The surface that this binder covered was made of a short helix with acidic residues in and around it, a neighbouring loop bearing a tryptophan, and a small part of a strand. It belonged to a lipid/polyisoprenoid-binding YceI-like domain-containing protein.

The target had this sequence: MAALALLTIPAAAVGPEMAAPGWIVDPAASTLGYAGVGNSESFEGSFSKWSAQINFDPAHLDQSLAKVTIDTGSASSGDPSRDDPLREGSWFNIGAFPNATFTTNGITSTGPNAYVADGTLTIKGVSKPVKLPFTLTIDGDTAKMKGEAQIDRTEWGLGEGSWQDKSVDPNVTVKVDITATRAS

The starting design, a 90-residue minibinder, had this one: SSKKQELIAKYQKKANILQAEIRALLLIHRILEKAQDIVKALIKKSNGKDKKKYKKILKILKKADKITVKMIFAIMKKHSKYIKKIKKLQ

This is the structural model for those sequences.
């Protein structure tokens, strides 16, 4: 039994660390944002609290993955009147769903320094597939990643019930701008 | 300039009042949502005359809630105007 226990390493201990090399996000140089249209006006916001577990190597995309965890209550557009409703039950319902997540299922190359992440976006307990096109450049120990995705917020029940009066466009642009450093 | 900062403070006070109004309407909205949930449960447990009465009450609650959300959007539009004025001065 001792020899078998040595051969059966827990999945958590072997998980992302056996994948491609790790990267540590620089929160001061990174943003996770969104843009939309409300009351016929464009707006932009960002999440001030989120984290990412990133393993990435352009030479080993099959070993590359990312998991992003987002504090849904941290959304801020610089306009508290837009931000306050986002916390409500018909929006993020932050009391029941304090976090949203994006987990990659695969990453493919689409050209030099260009990729698509196929992942699962979970908001309010609803999981949907999302494709995130992004660019990535690596300069020494620093990686810079930028990507955008268009989503329909109503697929996750964001702005339901009495909020379905079309004052807020279903289309939301998710914007990602990450600077990270090599873990080792 | 100090005149620029005084104007920003004036607009911020107006924006704060509008935000307080939005928060009050959000509270009314939560109460209306809870009331709808209660009436929906009564509809499921009832039949005949009582069920018809509860469905009528639910329609009234839904209409009141839609009006509340419309008021929130109208006040958000006013609030946005003051936020834009502040941003132009910064």
């Amino acid at each position: 039994m001792a020899a078998l226990a040595l051969l059966t390493i827990p999945a958590a201990a072997v998980g992302p660390e056996m994948a491609a090399p790790g990267w540590i996000v620089d929160p001061a140089a990174s943003t996770l944002g969104y843009a939309g249209v409300g009351n016929s006006e464009s707006f932009e916001g960002s999440f001030s609290k989120w984290s990412a577990q990133i393993n990435f190597d352009p030479a080993h995309l099959d070993q590359s993955l990312a998991k992003v965890t987002i504090d849904t209550g941290s959304a801020s557009s610089g306009d508290p009147s837009r931000d306050d409703p986002l916390r409500e039950g018909s929006w993020f319902n932050i009391g029941a769903f304090p976090n949203a997540t994006f987990t990659t299922n695969g990453i493919t190359s689409t050209g030099p320094n260009a990729y698509v992440a196929d992942g699962t976006l979970t908001i309010k307990g609803v999981s949907k597939p999302v494709k995130l096109p992004f660019t990535l450049t690596i300069d020494g120990d620093t990686a810079k990643m930028k990507g955008e995705a268009q989503i329909d917020r109503t697929e996750w029940g964001l702005g339901e019930g009495s909020w379905q009066d079309k004052s807020v466009d279903p289309n939301v642009t998710v914007k990602v701008d990450i600077t990270a450093t090599r873990a080792s | 300039s100090s005149k620029k900062q005084e104007l920003i403070a004036k607009y911020q006070k107006k924006a704060n009042i509008l935000q307080a109004e939005i928060r009050a309407l959000l509270l009314i909205h939560r109460i209306l949502e809870k009331a709808q949930d209660i009436v929906k449960a009564l509809i499921k447990k009832s039949n005949g005359k009582d069920k018809k009465k509860y469905k009528k009450i639910l329609k009234i609650l839904k209409k009141a809630d839609k009006i509340t959300v419309k008021m929130i959007f109208a006040i958000m539009k006013k609030h946005s105007k003051y936020i834009k004025k502040i941003k132009k001065l910064q």

Binder helix 1 lay along the target's P80 to S90, while helix 2 reached from the target's W163 loop, past S81, to E41. Every structure and outcome here was computed rather than measured, so take the effects on binding as informed guesses.

Introduced into the binder, A9K left the predicted affinity about the same. Neither alanine nor lysine at this helix 1 position made steady contact with the target, and the starting design remained the current lead.

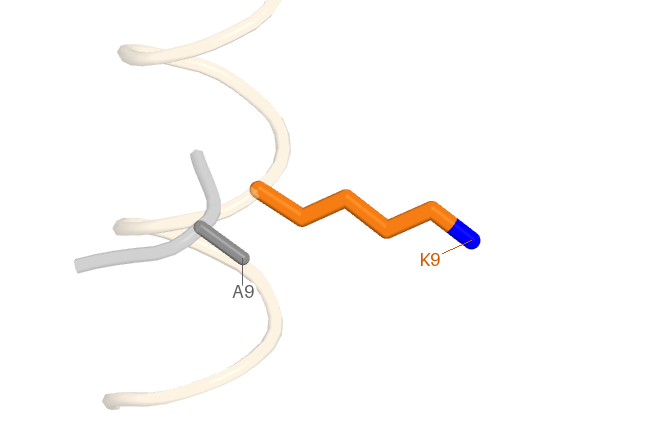
A9K is shown with the old side chain gray and the new one orange; target residues, blue in close-ups, are too distant to appear. These views use one predicted model apiece and draw its polar contacts as dashes; the text follows the consensus of the predictions, so the two can differ.

Q19K and R23Q, within the binding region of helix 1, disfavored binding in the prediction. K19 still rested against the target's P80 and turned a hydrogen bond to D84 into a salt bridge, while Q23 kept only a hydrogen bond where arginine had bridged to that aspartate. Moving the positive charge along the helix was apparently an uneven trade.

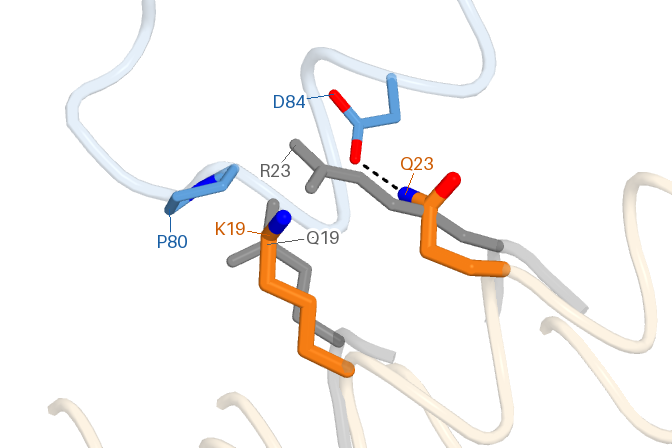
Q19K and R23Q are shown with the target's P80 and D84.

For D65H, in helix 2, the computed verdict was unfavorable. Histidine, like aspartate, touched and hydrogen-bonded to the target's S162. Farther away, the binder's Q19 and H29 lost their hydrogen bonds to the target's D84 and W163, so the larger ring may have shifted how the binder sat.

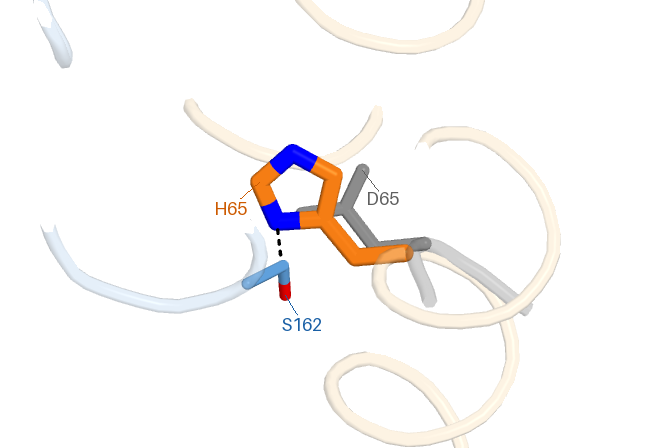
D65H appears beside the target's S162.

The predicted effect of V69H was strongly negative. This helix 2 valine had nestled against the target's S162 and W163, and with histidine the binder could not be reliably placed. A larger, polar ring probably fitted that space poorly.

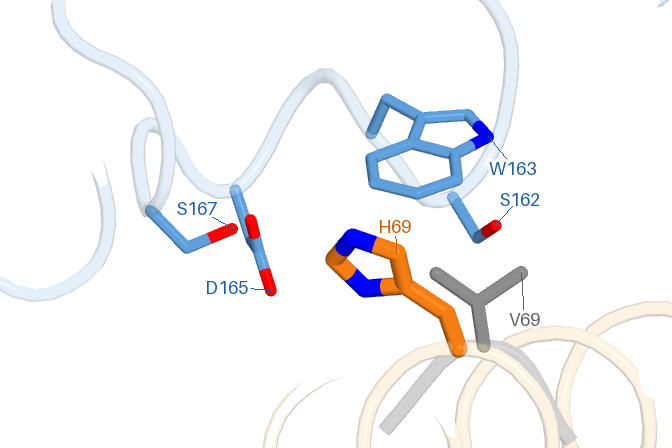
V69H is drawn among the target's S162, W163, D165 and S167.

Introduced together into helix 2, F73K and I83T roughly conserved the modelled affinity. Phenylalanine had spread across the target's W163, D165, S167 and V168; lysine kept W163 and formed a salt bridge with D165, perhaps offsetting packing lost here and along helix 1. Residue 83 only grazed the target either way.

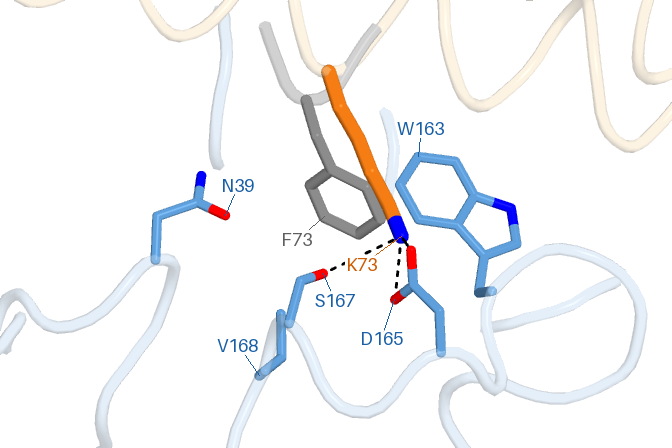
F73K is shown with the target's N39, W163, D165, S167 and V168.

H29N and F73L, one in each helix, were predicted to favor binding, and this variant became the current lead. N29 kept the hydrogen bond to the target's W163 without histidine's packing. L73 held on to the target's N39, W163 and D165 but released S167 and V168.

Nearby, the binder's K66 gained a hydrogen bond to the target's Q164 backbone, and its K70 a salt bridge with D165, although some contacts around the target's helix were lost. Smaller side chains may have let the binder settle against the loop, but neither substitution could be credited alone.

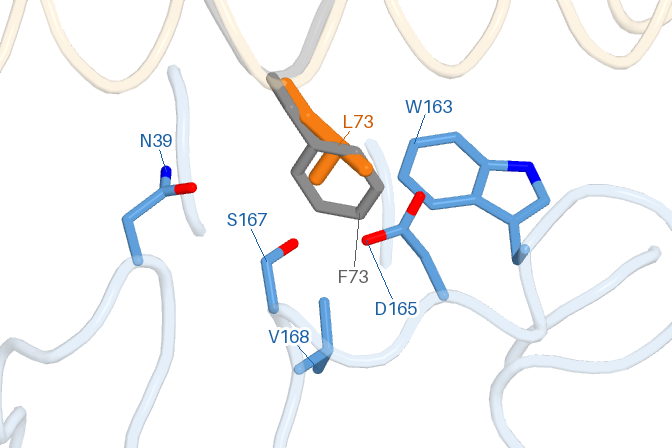
F73L is shown with the target's N39, W163, D165, S167 and V168.

For N29V with E33V, the predicted verdict was strongly unfavorable. These helix 1 positions had hydrogen-bonded to the target's W163 and S90, which valine side chains cannot do. No dependable binding arrangement emerged, suggesting that at least one position needed its polar group.

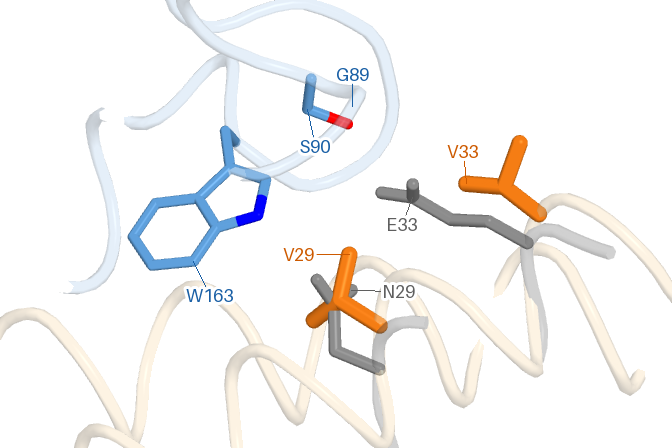
N29V and E33V are laid onto the earlier design's pose, beside the target's G89, S90 and W163.

The computed effect of D50K with I83V, both in helix 2, was neutral. Position 50 had no lasting target contact with either charge, and V83 merely brushed the target's D79. Neither was carried forward.

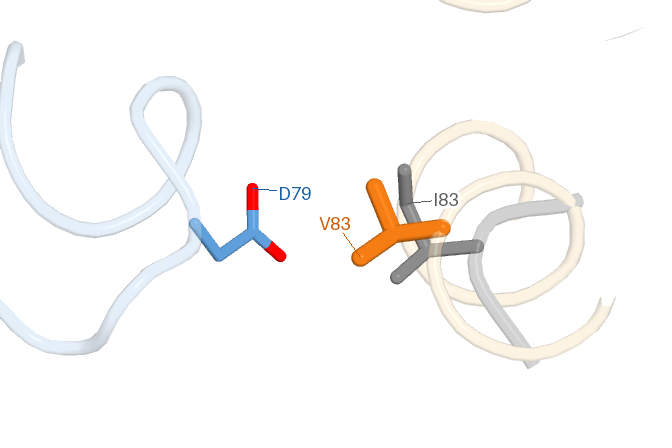
I83V appears beside the target's D79.

Introduced into helix 1, R23N and L26M compromised the predicted affinity. Asparagine scarcely reached the target's D84, where arginine had formed a salt bridge. Methionine kept the target's P85 and W163 but exchanged D84 for E88. Both substitutions thus loosened the hold on the same aspartate, a plausible cause of the decline.

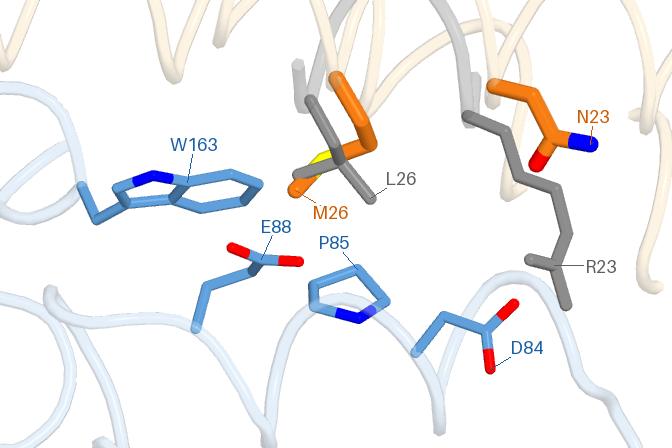
R23N and L26M are drawn with the target's D84, P85, E88 and W163.

L26I, within the same binding region, had a neutral influence on modelled binding. Isoleucine stayed against the target's D84 and P85 and traded W163 for E88, so a differently branched side chain of the same size seemed acceptable. The current lead kept leucine.

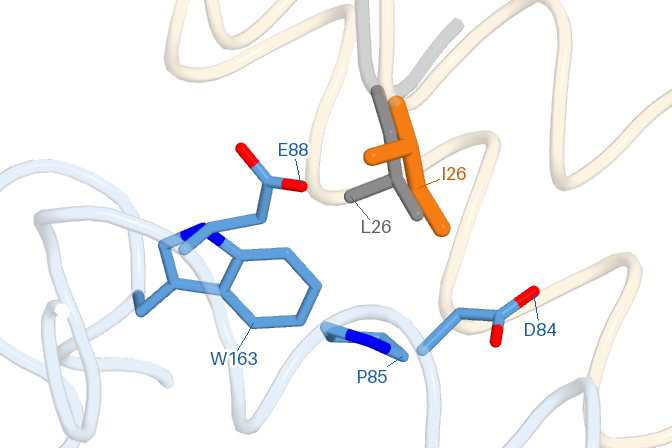
L26I is drawn with the target's D84, P85, E88 and W163.

For R23K with I38K, both in helix 1, the computed verdict was neutral. Position 38 had no steady partner, and K23 only skimmed the target's D84. Since the salt bridge disappeared at no evident cost, a positive charge near this acidic patch may have been enough.

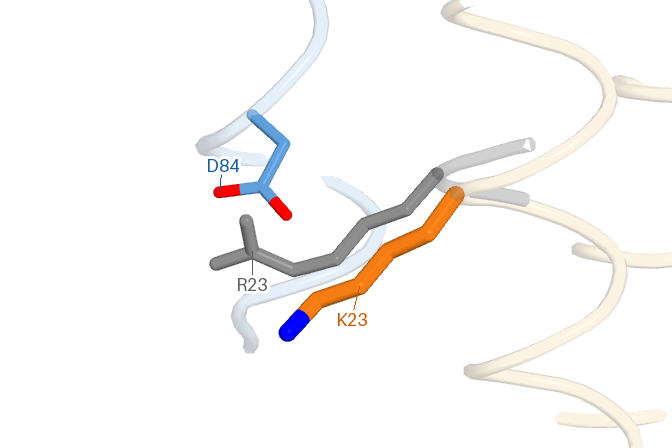
R23K appears beside the target's D84.

The predicted effect of R30Y with H79Y was negative. In helix 1, Y30 gave up the salt bridge to the target's E88 and found no replacement. In helix 2, Y79 lay against the target's D79, P80 and S81 but lacked histidine's hydrogen bonds. Added packing apparently did not repay the lost polar contacts, though either substitution could have been responsible.

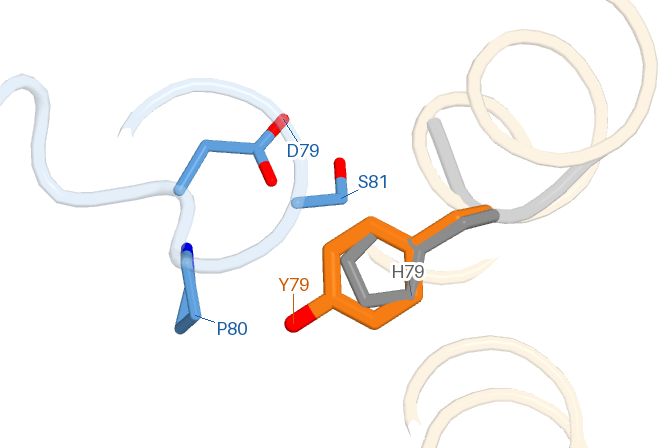
H79Y is shown with the target's D79, P80 and S81.

Introduced into helix 2, V69M severely compromised the expected affinity. Methionine still touched the target's S162 and W163, but the binder's L26 and N29 lost their contacts with W163, and its D65 lost the hydrogen bond to S162. As with histidine, extra bulk here probably disturbed the fit against the loop.

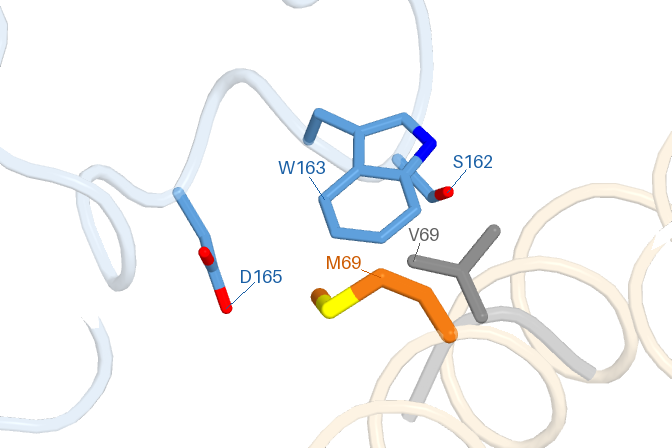
V69M is drawn among the target's S162, W163 and D165.

L73R, a turn farther along, had little influence on predicted binding. Arginine kept leucine's packing on the target's W163 and D165, adding a hydrogen bond to the former's backbone and a salt bridge with the latter. The binder's K66, K70 and S80 lost polar contacts, however, which may have cancelled the gain. Leucine stayed.

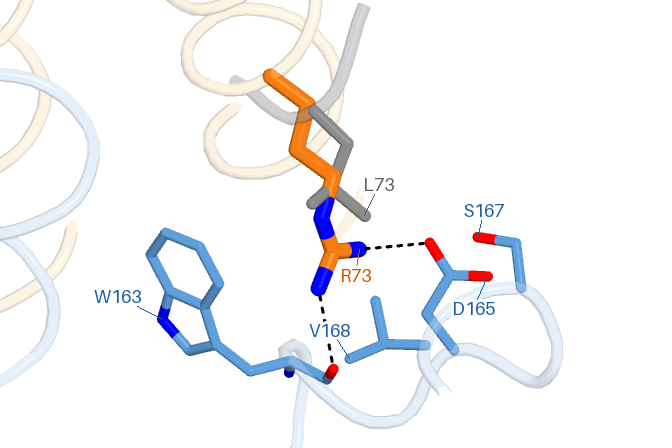
L73R is shown with the target's W163, D165, S167 and V168.

For R23A with E33D, in helix 1, the modelled verdict was strongly unfavorable. Alanine lost touch with the target's D84, whereas D33 preserved the hydrogen bond to the target's S90. Removing the positive charge at 23 was a likely contributor, but the shorter acid at 33 could not be excluded.

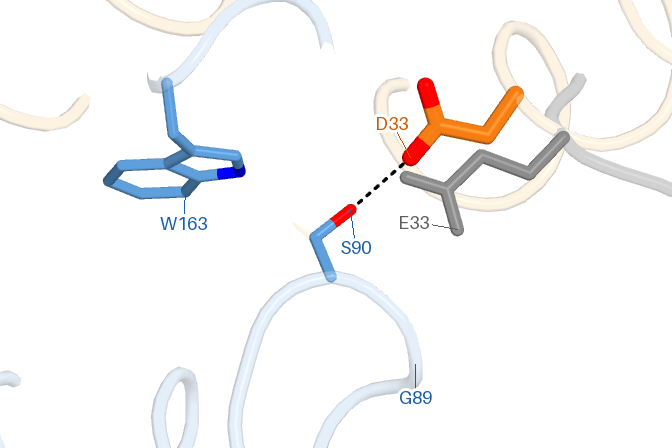
E33D appears with the target's G89, S90 and W163.

H79R, within the binding region of helix 2, favored binding in the prediction and joined the current lead. Histidine had hydrogen-bonded to the target's D79 and S81; arginine formed a salt bridge with that aspartate and lay along P80 and S81. The binder's Q19 also gained hydrogen bonds to the target's S81 backbone and D84. A long, positively charged side chain seemed well suited to this acidic edge.

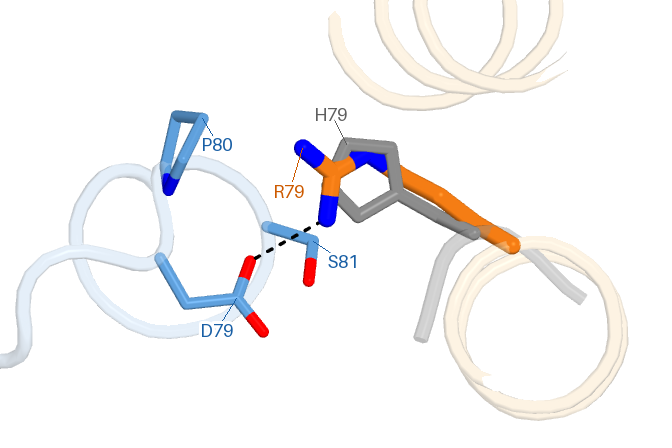
H79R is shown with the target's D79, P80 and S81.

The computed effect of I31T was neutral. Neither side chain at this helix 1 position engaged the target, and isoleucine was retained.

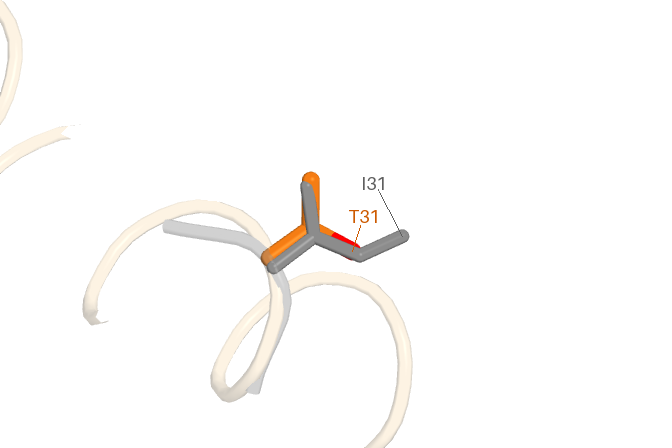
I31T is shown with no target residue near enough to draw.

Introduced into helix 2, I60K gave an essentially unchanged predicted affinity. Lysine, like isoleucine, found no steady partner on the target, and it was not kept.

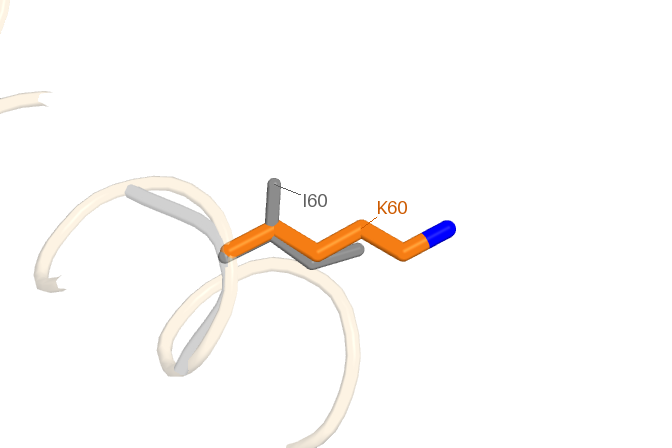
I60K is shown with no target residue near enough to draw.

The best design overall carried H29N, F73L and H79R. It was predicted to bind far better than the start, with a confidently modelled interface, and had this sequence: SSKKQELIAKYQKKANILQAEIRALLLINRILEKAQDIVKALIKKSNGKDKKKYKKILKILKKADKITVKMILAIMKKRSKYIKKIKKLQ

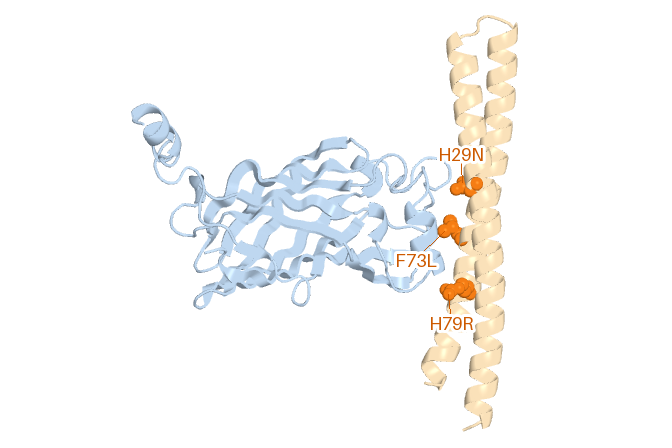
The final complex shows the target in pale blue and the binder in pale orange, with H29N, F73L and H79R as orange spheres.

So what did this target want? At its W163 loop, the predictions favored a compact valine at binder position 69, flanked by hydrophobic side chains at 26 and 72. Polar binder residues surrounded them, with N29, E33 and D65 hydrogen-bonding to the target's W163, S90 and S162, and the binder's K66 and K70 reaching Q164 and D165. Leucine at binder position 73 was favored together with N29, and arginine served about as well.

Along the target's acidic stretch, the predictions favored positive charge on the binder: most clearly arginine at 79 facing D79 and, on evidence from paired substitutions, arginine or lysine at 23 near D84 and arginine at 30 facing E88. They argued against larger residues at binder position 69, histidine at 65, valines at 29 and 33 together, and variants that removed the charge at 23 or 30. Substitutions away from the interface made little predicted difference.